# Reshaping a minibinder for a cyanobacterial DUF1795 protein

The target is a DUF1795 domain-containing protein from Cyanobacteriota.

Target sequence: MNAPSNWNTYRNPRYSFEFPYPSNWQALPMPENLDGQVFRDPQNPTLEIRGWAKLLETAVSPTTGVNSSSLETQSPTSKGDEIALSQQQNFTTNQGFRGKMQVEIGTQISSMKLTLSQGQVVYNWQGQSQSENFADYYRFFYEIASQYRIPTPEDN

Starting minibinder: MKMTLEELKGLDFESMSKEELVEFIKEQADLNEDMGKISRIIAKYLKAKADVEQDKETYINAANFLIKHIEEVIKKNQ

Predicted complex (target, then binder):
């Protein structure tokens, strides 16, 4: 409904991507040791945003024994939720980076996911909420995704 | 008062303004008893997406999706 009035910025120490999050949201670790951060609304625990990054498939990875070209996220289907609609579109962040935005409408949980590639790094951002409220959060998620950043040398 | 499926399929969305399309989408999402919970969730999402993009083509795509989804729901209730 109303946008939060206070915002913090998460900056990933290893990959240097950034995105804003409401200052009162709870920081949680990413699952499966993914390099990034989850932020959850303490007053609505089904409402989360998260960002993470990883190297684009590399032969030097210790996990090369698995066909791991890009094992992204399983958030909307983690509870046996069915996907009723999936749409993908090109998306350009305010910083000018081009990527793909995918929206999945599940019977219980819905999500918006941004995927960007630059060099050998694949960057991911995702917002999710209960499907009943996803439309109310669509602009909120869209605006955070638009502010996703990869700092340039001239900024740092 | 609901339109029949044939009346819905006869609409010319290209000739409608963005404002008319918004009202159509809202009315179908609110008034169509044949739409289940997930159909209403999808309709509200499509409207929210179109509102953010402020693009007539996106509203037209949303309207067409709603009609197709209504048709599928009606067929399954046969």
């Amino acid at each position: 409904m109303n946008a939060p009035s206070n915002w913090n910025t998460y900056r990933n120490p290893r990959y240097s991507f950034e995105f804003p999050y409401p200052s009162n949201w709870q920081a949680l670790p990413m699952p499966e040791n993914l390099d990034g951060q989850v932020f959850r609304d303490p007053q609505n625990p089904t409402l989360e945003i998260r960002g993470w990054a990883k190297l684009l498939e590399t032969a030097v990875s210790p996990t090369t024994g698995v066909n791991s070209s890009s094992l992204e996220t399983q958030s909307p289907t983690s509870k046996g939720d069915e996907i009723a609609l999936s749409q993908q579109q090109n998306f350009t962040t305010n910083q000018g980076f081009r990527g793909k935005m995918q929206v999945e409408i599940g019977t219980q949980i819905s999500s918006m996911k941004l995927t960007l590639s630059q060099g050998q790094v694949v960057y991911n951002w995702q917002g999710q909420s209960q499907s009943e409220n996803f439309a109310d959060y669509y602009r909120f998620f869209y605006e955070i995704a638009s502010q996703y950043r990869i700092p340039t040398p001239e900024d740092n | 008062m609901k339109m029949t499926l044939e009346e819905l399929k006869g609409l010319d969305f290209e000739s409608m303004s963005k404002e008319e399309l918004v009202e159509f989408i809202k009315e179908q999402a609110d008034l169509n008893e044949d739409m289940g919970k997930i159909s209403r969730i999808i309709a509200k999402y499509l409207k929210a997406k179109a509102d953010v993009e402020q693009d007539k083509e996106t509203y037209i795509n949303a309207a067409n999706f709603l009609i197709k989804h209504i048709e599928e729901v009606i067929k399954k209730n046969q």

All structures and outcomes here were computed, and none was measured by experiment.

## Step 1: L46M

Compared with the starting design, L46M came out flat for predicted binding. Leucine 46, on the binder's third helix, only grazed the target's Q87, and methionine did the same. With so little contact, a more flexible hydrophobic side chain probably had little to offer. The starting design remained the running best.

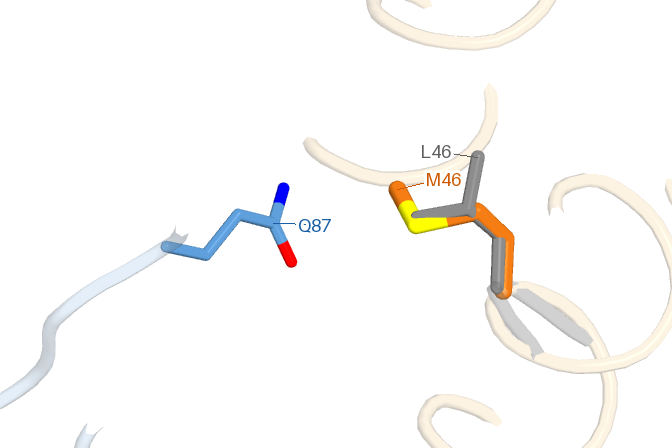
L46M beside the target's Q87, with the old side chain in gray, the new one in orange and the target in blue. Dashes in these pictures mark polar contacts in a single prediction; a bond that most other predictions lack is treated as absent in the text.

## Step 2: L46I

Per the model, L46I probably left recognition of the target intact. Isoleucine, which branches closer to the backbone, lost even the faint touch on the target's Q87. That contact seemed dispensable, and L46 stayed.

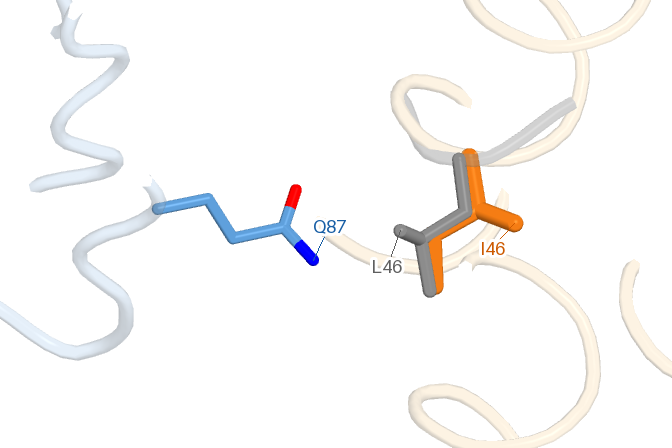
L46I near the target's Q87.

## Step 3: I38V

Under I38V, predicted affinity held steady. Isoleucine 38, also on helix 3, had rested against the target's A84, whereas the smaller valine only brushed A84 and T107. The binder's A48 also lost contact with the target's Y138. Neither loss had a clear cost, and the substitution was not kept.

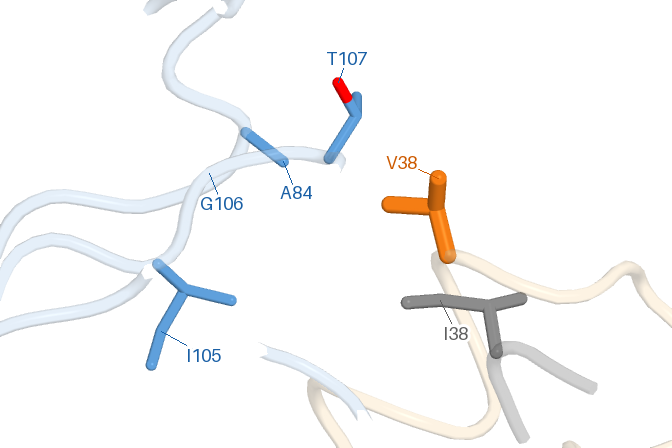
I38V with the target's A84, I105, G106 and T107.

## Step 4: I38M

I38M moved predicted binding in neither direction. The longer methionine gave up the target's A84 and settled against T107, apparently an even trade. Three hydrophobic residues had now performed alike here, and the running best was unchanged.

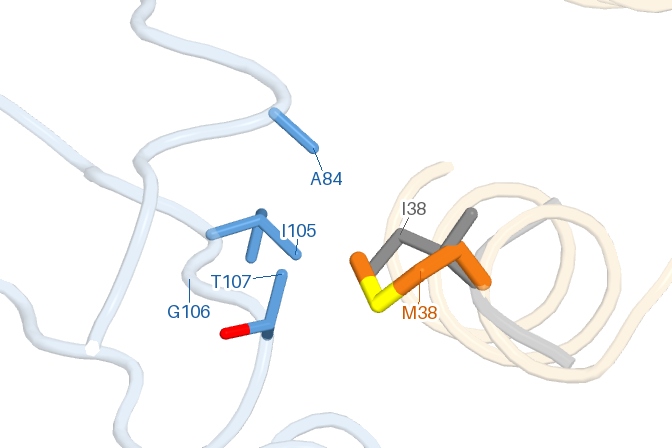
I38M with the target's A84, I105, G106 and T107.

## Step 5: A62S and F65L

The binder bearing A62S and F65L was predicted to stick to the target far better than the running best. Both positions lie on helix 4. Alanine 62 had made no lasting contact, while serine lightly touched the target's Q87. Phenylalanine 65 had leaned on the target's L85, and leucine reached both L85 and Q87. Elsewhere, the binder's K49 gained a hydrogen bond to the target's Y138, while A48 lost contact with that ring.

Replacing a rigid ring with leucine and adding a small hydroxyl group may have seated helix 4 more snugly against the target's strand. Neither substitution was tried alone, so the credit belongs to the pair. Both were carried forward.

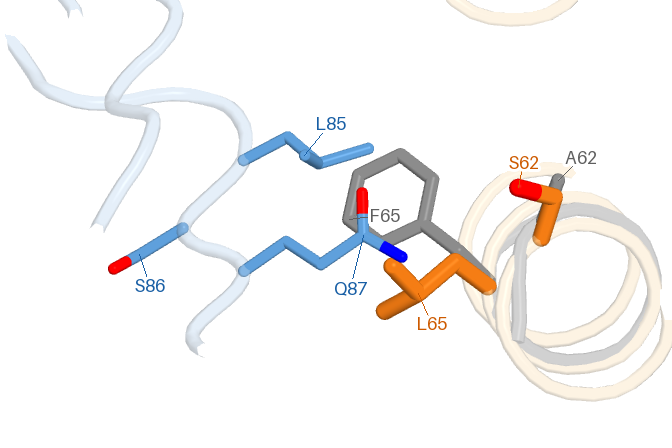
A62S and F65L with the target's L85, S86 and Q87, the old binder laid onto the new pose.

## Step 6: I38E

Set against the new running best, I38E was positive for predicted binding. Glutamate lay against the target's A84, as isoleucine had. The binder's A48 regained the target's Y138, and K49 stopped pressing against Q87.

These contacts do not readily explain the gain, and no salt bridge appeared at position 38. One possibility is that glutamate suited a partly exposed spot, with its carbon stem against the target and its charge in water. I38E was kept.

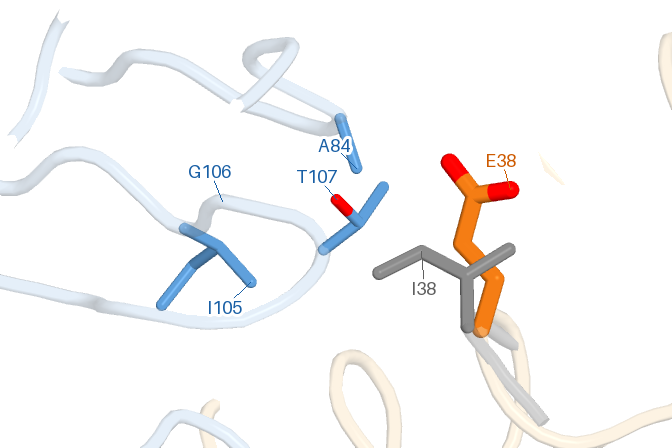
I38E with the target's A84, I105, G106 and T107.

## Step 7: Y45F

According to the model, Y45F probably preserved recognition of the target. Tyrosine 45, on helix 3, nestled among the target's V103, I105, F134 and Y138 and hydrogen-bonded to Q87. Phenylalanine kept those hydrophobic contacts but lacked the hydroxyl for the bond, while the binder's K49 picked up its own bond to Q87. The ring seemed to matter more than the hydroxyl, though K49 may have compensated. Y45 stayed.

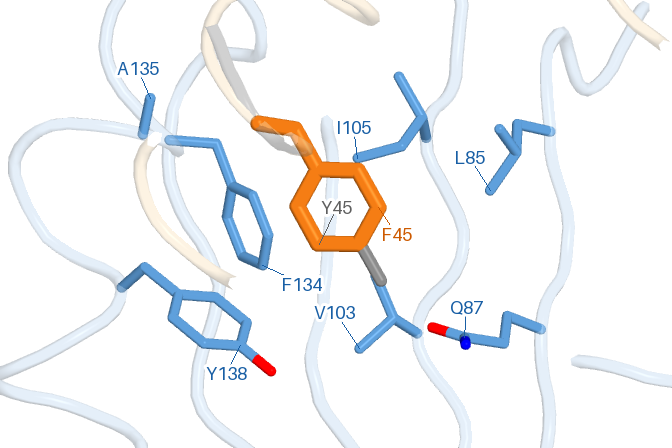
Y45F among the target's L85, Q87, V103, I105, F134, A135 and Y138.

## Step 8: I74V

With I74V, computed affinity stayed level. Neither residue at this helix 4 position made a persistent contact with the target, so removing one carbon probably went unfelt at the interface. The substitution was dropped.

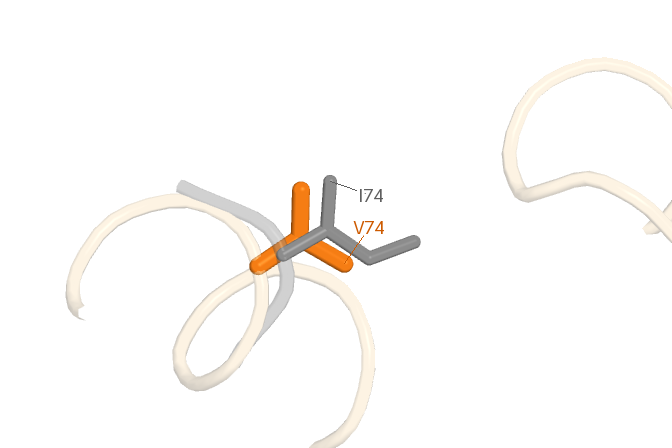
I74V, with no target residue close enough to be drawn.

## Step 9: N61T

For N61T, the predicted change in binding was essentially none. Asparagine and threonine, both small and polar, each skimmed the target's Q87 from helix 4. The binder's L65 lost contact with the target's L85, without evident penalty. N61 was retained.

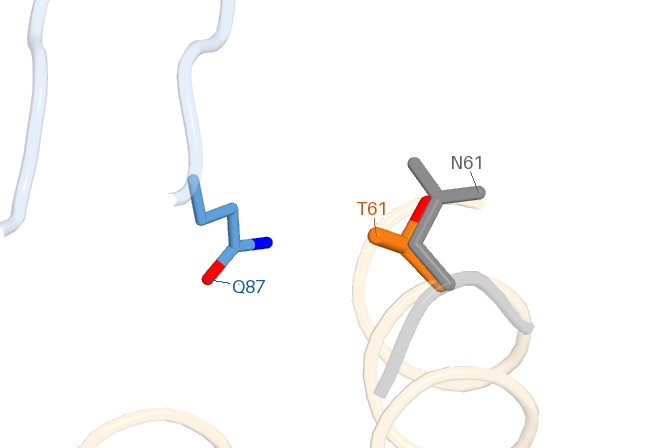
N61T beside the target's Q87.

## Step 10: K49N

The binder carrying K49N was expected to hold the target better than the running best. Lysine 49, on helix 3, had hydrogen-bonded to the target's Q89 and Y138 and lain against Y138. Asparagine kept both bonds without that packing.

The surroundings shifted too. The binder's I42 gained contact with the target's A84, Y45 gained L85, and Q54 formed a hydrogen bond to Q89. Meanwhile, the binder's V52 left R139, and E53 lost its bonds to Q89 and Y138. A shorter, uncharged side chain may have let the neighbors settle more comfortably. K49N joined the running best.

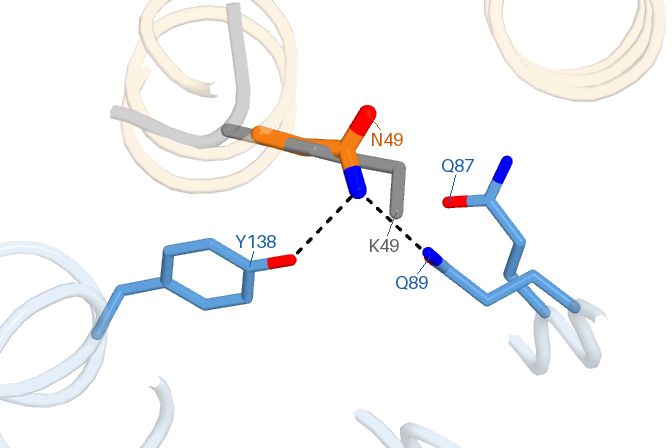
K49N with the target's Q87, Q89 and Y138.

## Step 11: Y45L and L46M

Computed against the running best, Y45L with L46M was strongly negative for binding. Leucine 45 still met the target's V103, I105, F134 and Y138, but lost tyrosine's contact with L85 and its hydrogen bond to Q87. Methionine 46 pressed against L85, where leucine had only grazed L85 and Q87.

Elsewhere, the binder's I42 came away from A84, N49 lost its bond to Q89, and N61 lost one to Q87. A new backbone hydrogen bond between the binder's E53 and the target's Y142 did not make up the difference.

L46M alone and Y45F had each been neutral in earlier designs, which points toward the missing aromatic ring: leucine may touch the same residues without filling the space between them. Y45L was never tried alone, so this remains an inference. The pair was discarded.

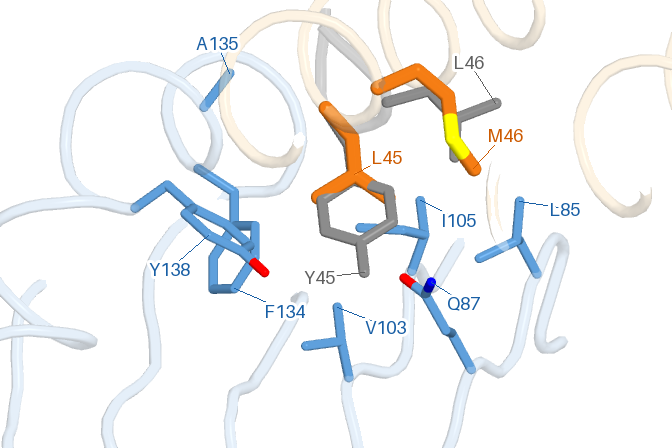
Y45L and L46M with the target's L85, Q87, V103, I105, F134, A135 and Y138.

## Step 12: N49S

In the model, N49S probably left target recognition as it was. Serine lost asparagine's hydrogen bonds to the target's Q89 and Y138 and simply sat against Y138, while the binder's T58 gained a backbone hydrogen bond to Q87. Since serine matched asparagine without those two bonds, the earlier gain may have come mainly from shedding lysine's length or charge. N49 stayed.

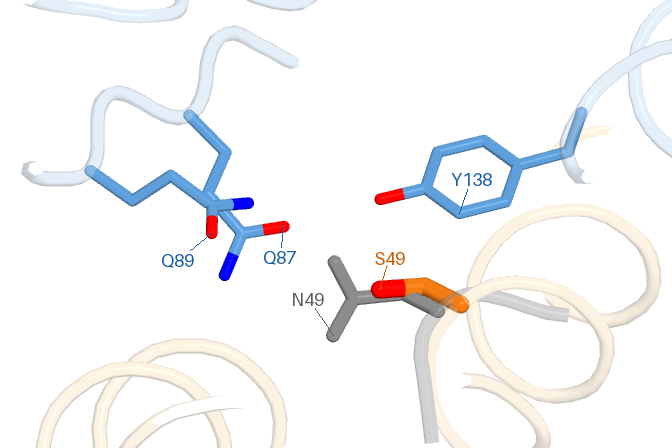
N49S with the target's Q87, Q89 and Y138.

## Step 13: N61T

Under N61T, now made in a binder containing N49, predicted affinity held steady. In this setting N61 hydrogen-bonded to the target's Q87, and threonine replaced the bond with close packing. The binder's T58 gained a backbone bond to Q87, and I42 lost contact with A84. The changes apparently balanced, and the running best stood.

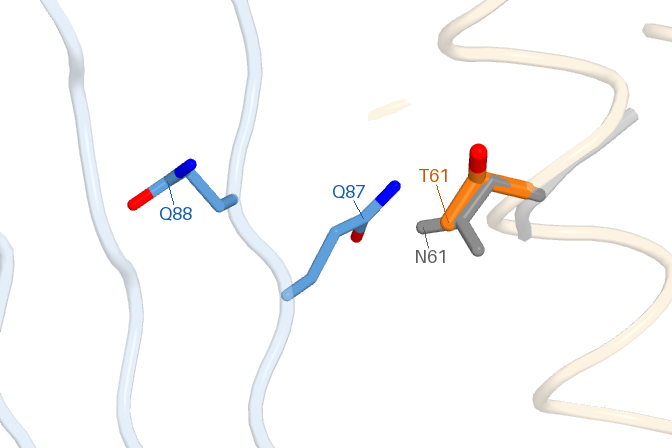
N61T with the target's Q87 and Q88.

## Step 14: D51K

D51K sent predicted binding neither up nor down. Aspartate 51, at the end of helix 3, had a backbone hydrogen bond to the target's R139, whereas lysine made no stable contact. Reversing a charge near an arginine might seem costly, but there had been no salt bridge to break. D51 remained.

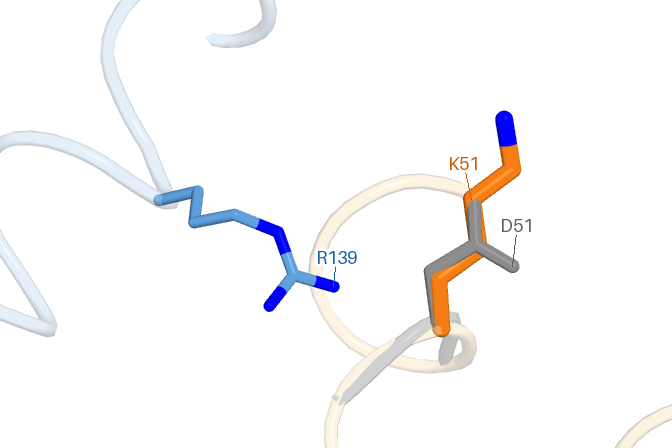
D51K near the target's R139.

## Step 15: V52G

The binder with V52G was predicted to stick about as well as the running best. Valine 52, in the loop after helix 3, had rested on the target's Y138 and Y142, while glycine only brushed R139. The binder's A48 also lost A135, and D51 lost its bond to R139. The contacts do not explain why these losses cost so little. V52 was kept.

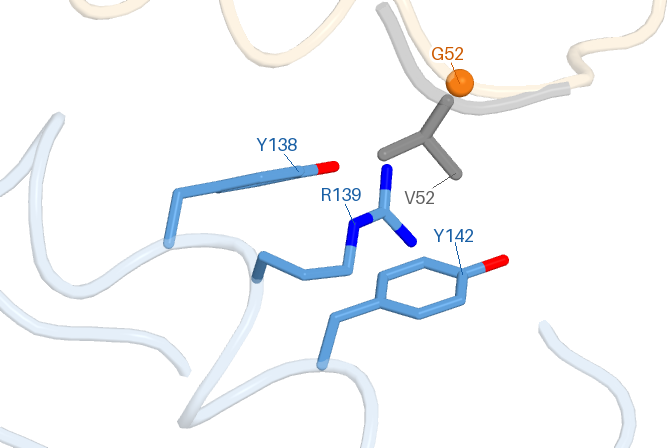
V52G with the target's Y138, R139 and Y142.

## Step 16: I42V

Relative to the running best, I42V was neutral for computed binding. Isoleucine 42, on helix 3, had covered the target's A84 and L85, and valine held only L85. The binder's L46 gained firmer contact with L85, perhaps offsetting the loss. The substitution was not adopted.

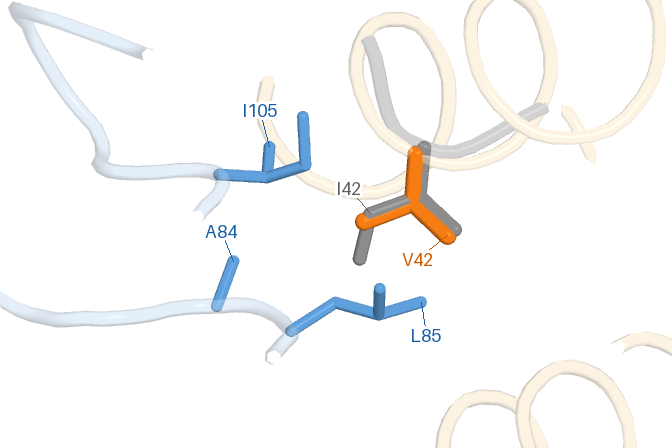
I42V with the target's A84, L85 and I105.

## The resulting design

The best design overall came from step 10 and carried I38E, K49N, A62S and F65L. It was predicted to bind far better than the starting design, with a confidently modelled interface.

Final minibinder: MKMTLEELKGLDFESMSKEELVEFIKEQADLNEDMGKESRIIAKYLKANADVEQDKETYINSANLLIKHIEEVIKKNQ

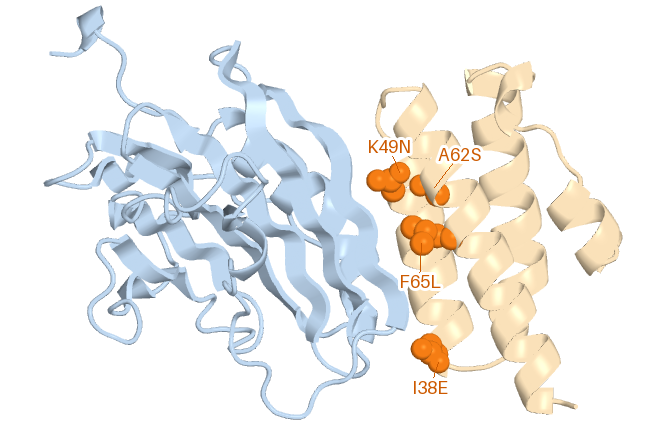
The whole final complex, with the target in pale blue, the binder in pale orange and the side chains that differ from the start as orange spheres.

## What this target wants from a binder

The predictions favor an aromatic ring at binder position 45, set among the target's L85, V103, I105, F134 and Y138. Tyrosine and phenylalanine both served, while the design with leucine there fared far worse and is the one to avoid. Around this ring, the binder's I42 covered A84 and L85, with valine also tolerated. I41 and A48 lay against the target's helical residues, though neither was varied.

Along the target's L85, Q87 and Q89, the predictions favor serine at 62 together with leucine at 65, and a short, uncharged polar residue at 49 in preference to lysine. At position 38, beside A84, they favor glutamate over isoleucine, and other hydrophobic residues offered no advantage.

Single substitutions at binder positions 46, 51, 52, 61 and 74 made little predicted difference. Nor was any one hydrogen bond shown to be essential, so the models favor a well-fitting ring and suitably sized neighbors over the pursuit of individual bonds.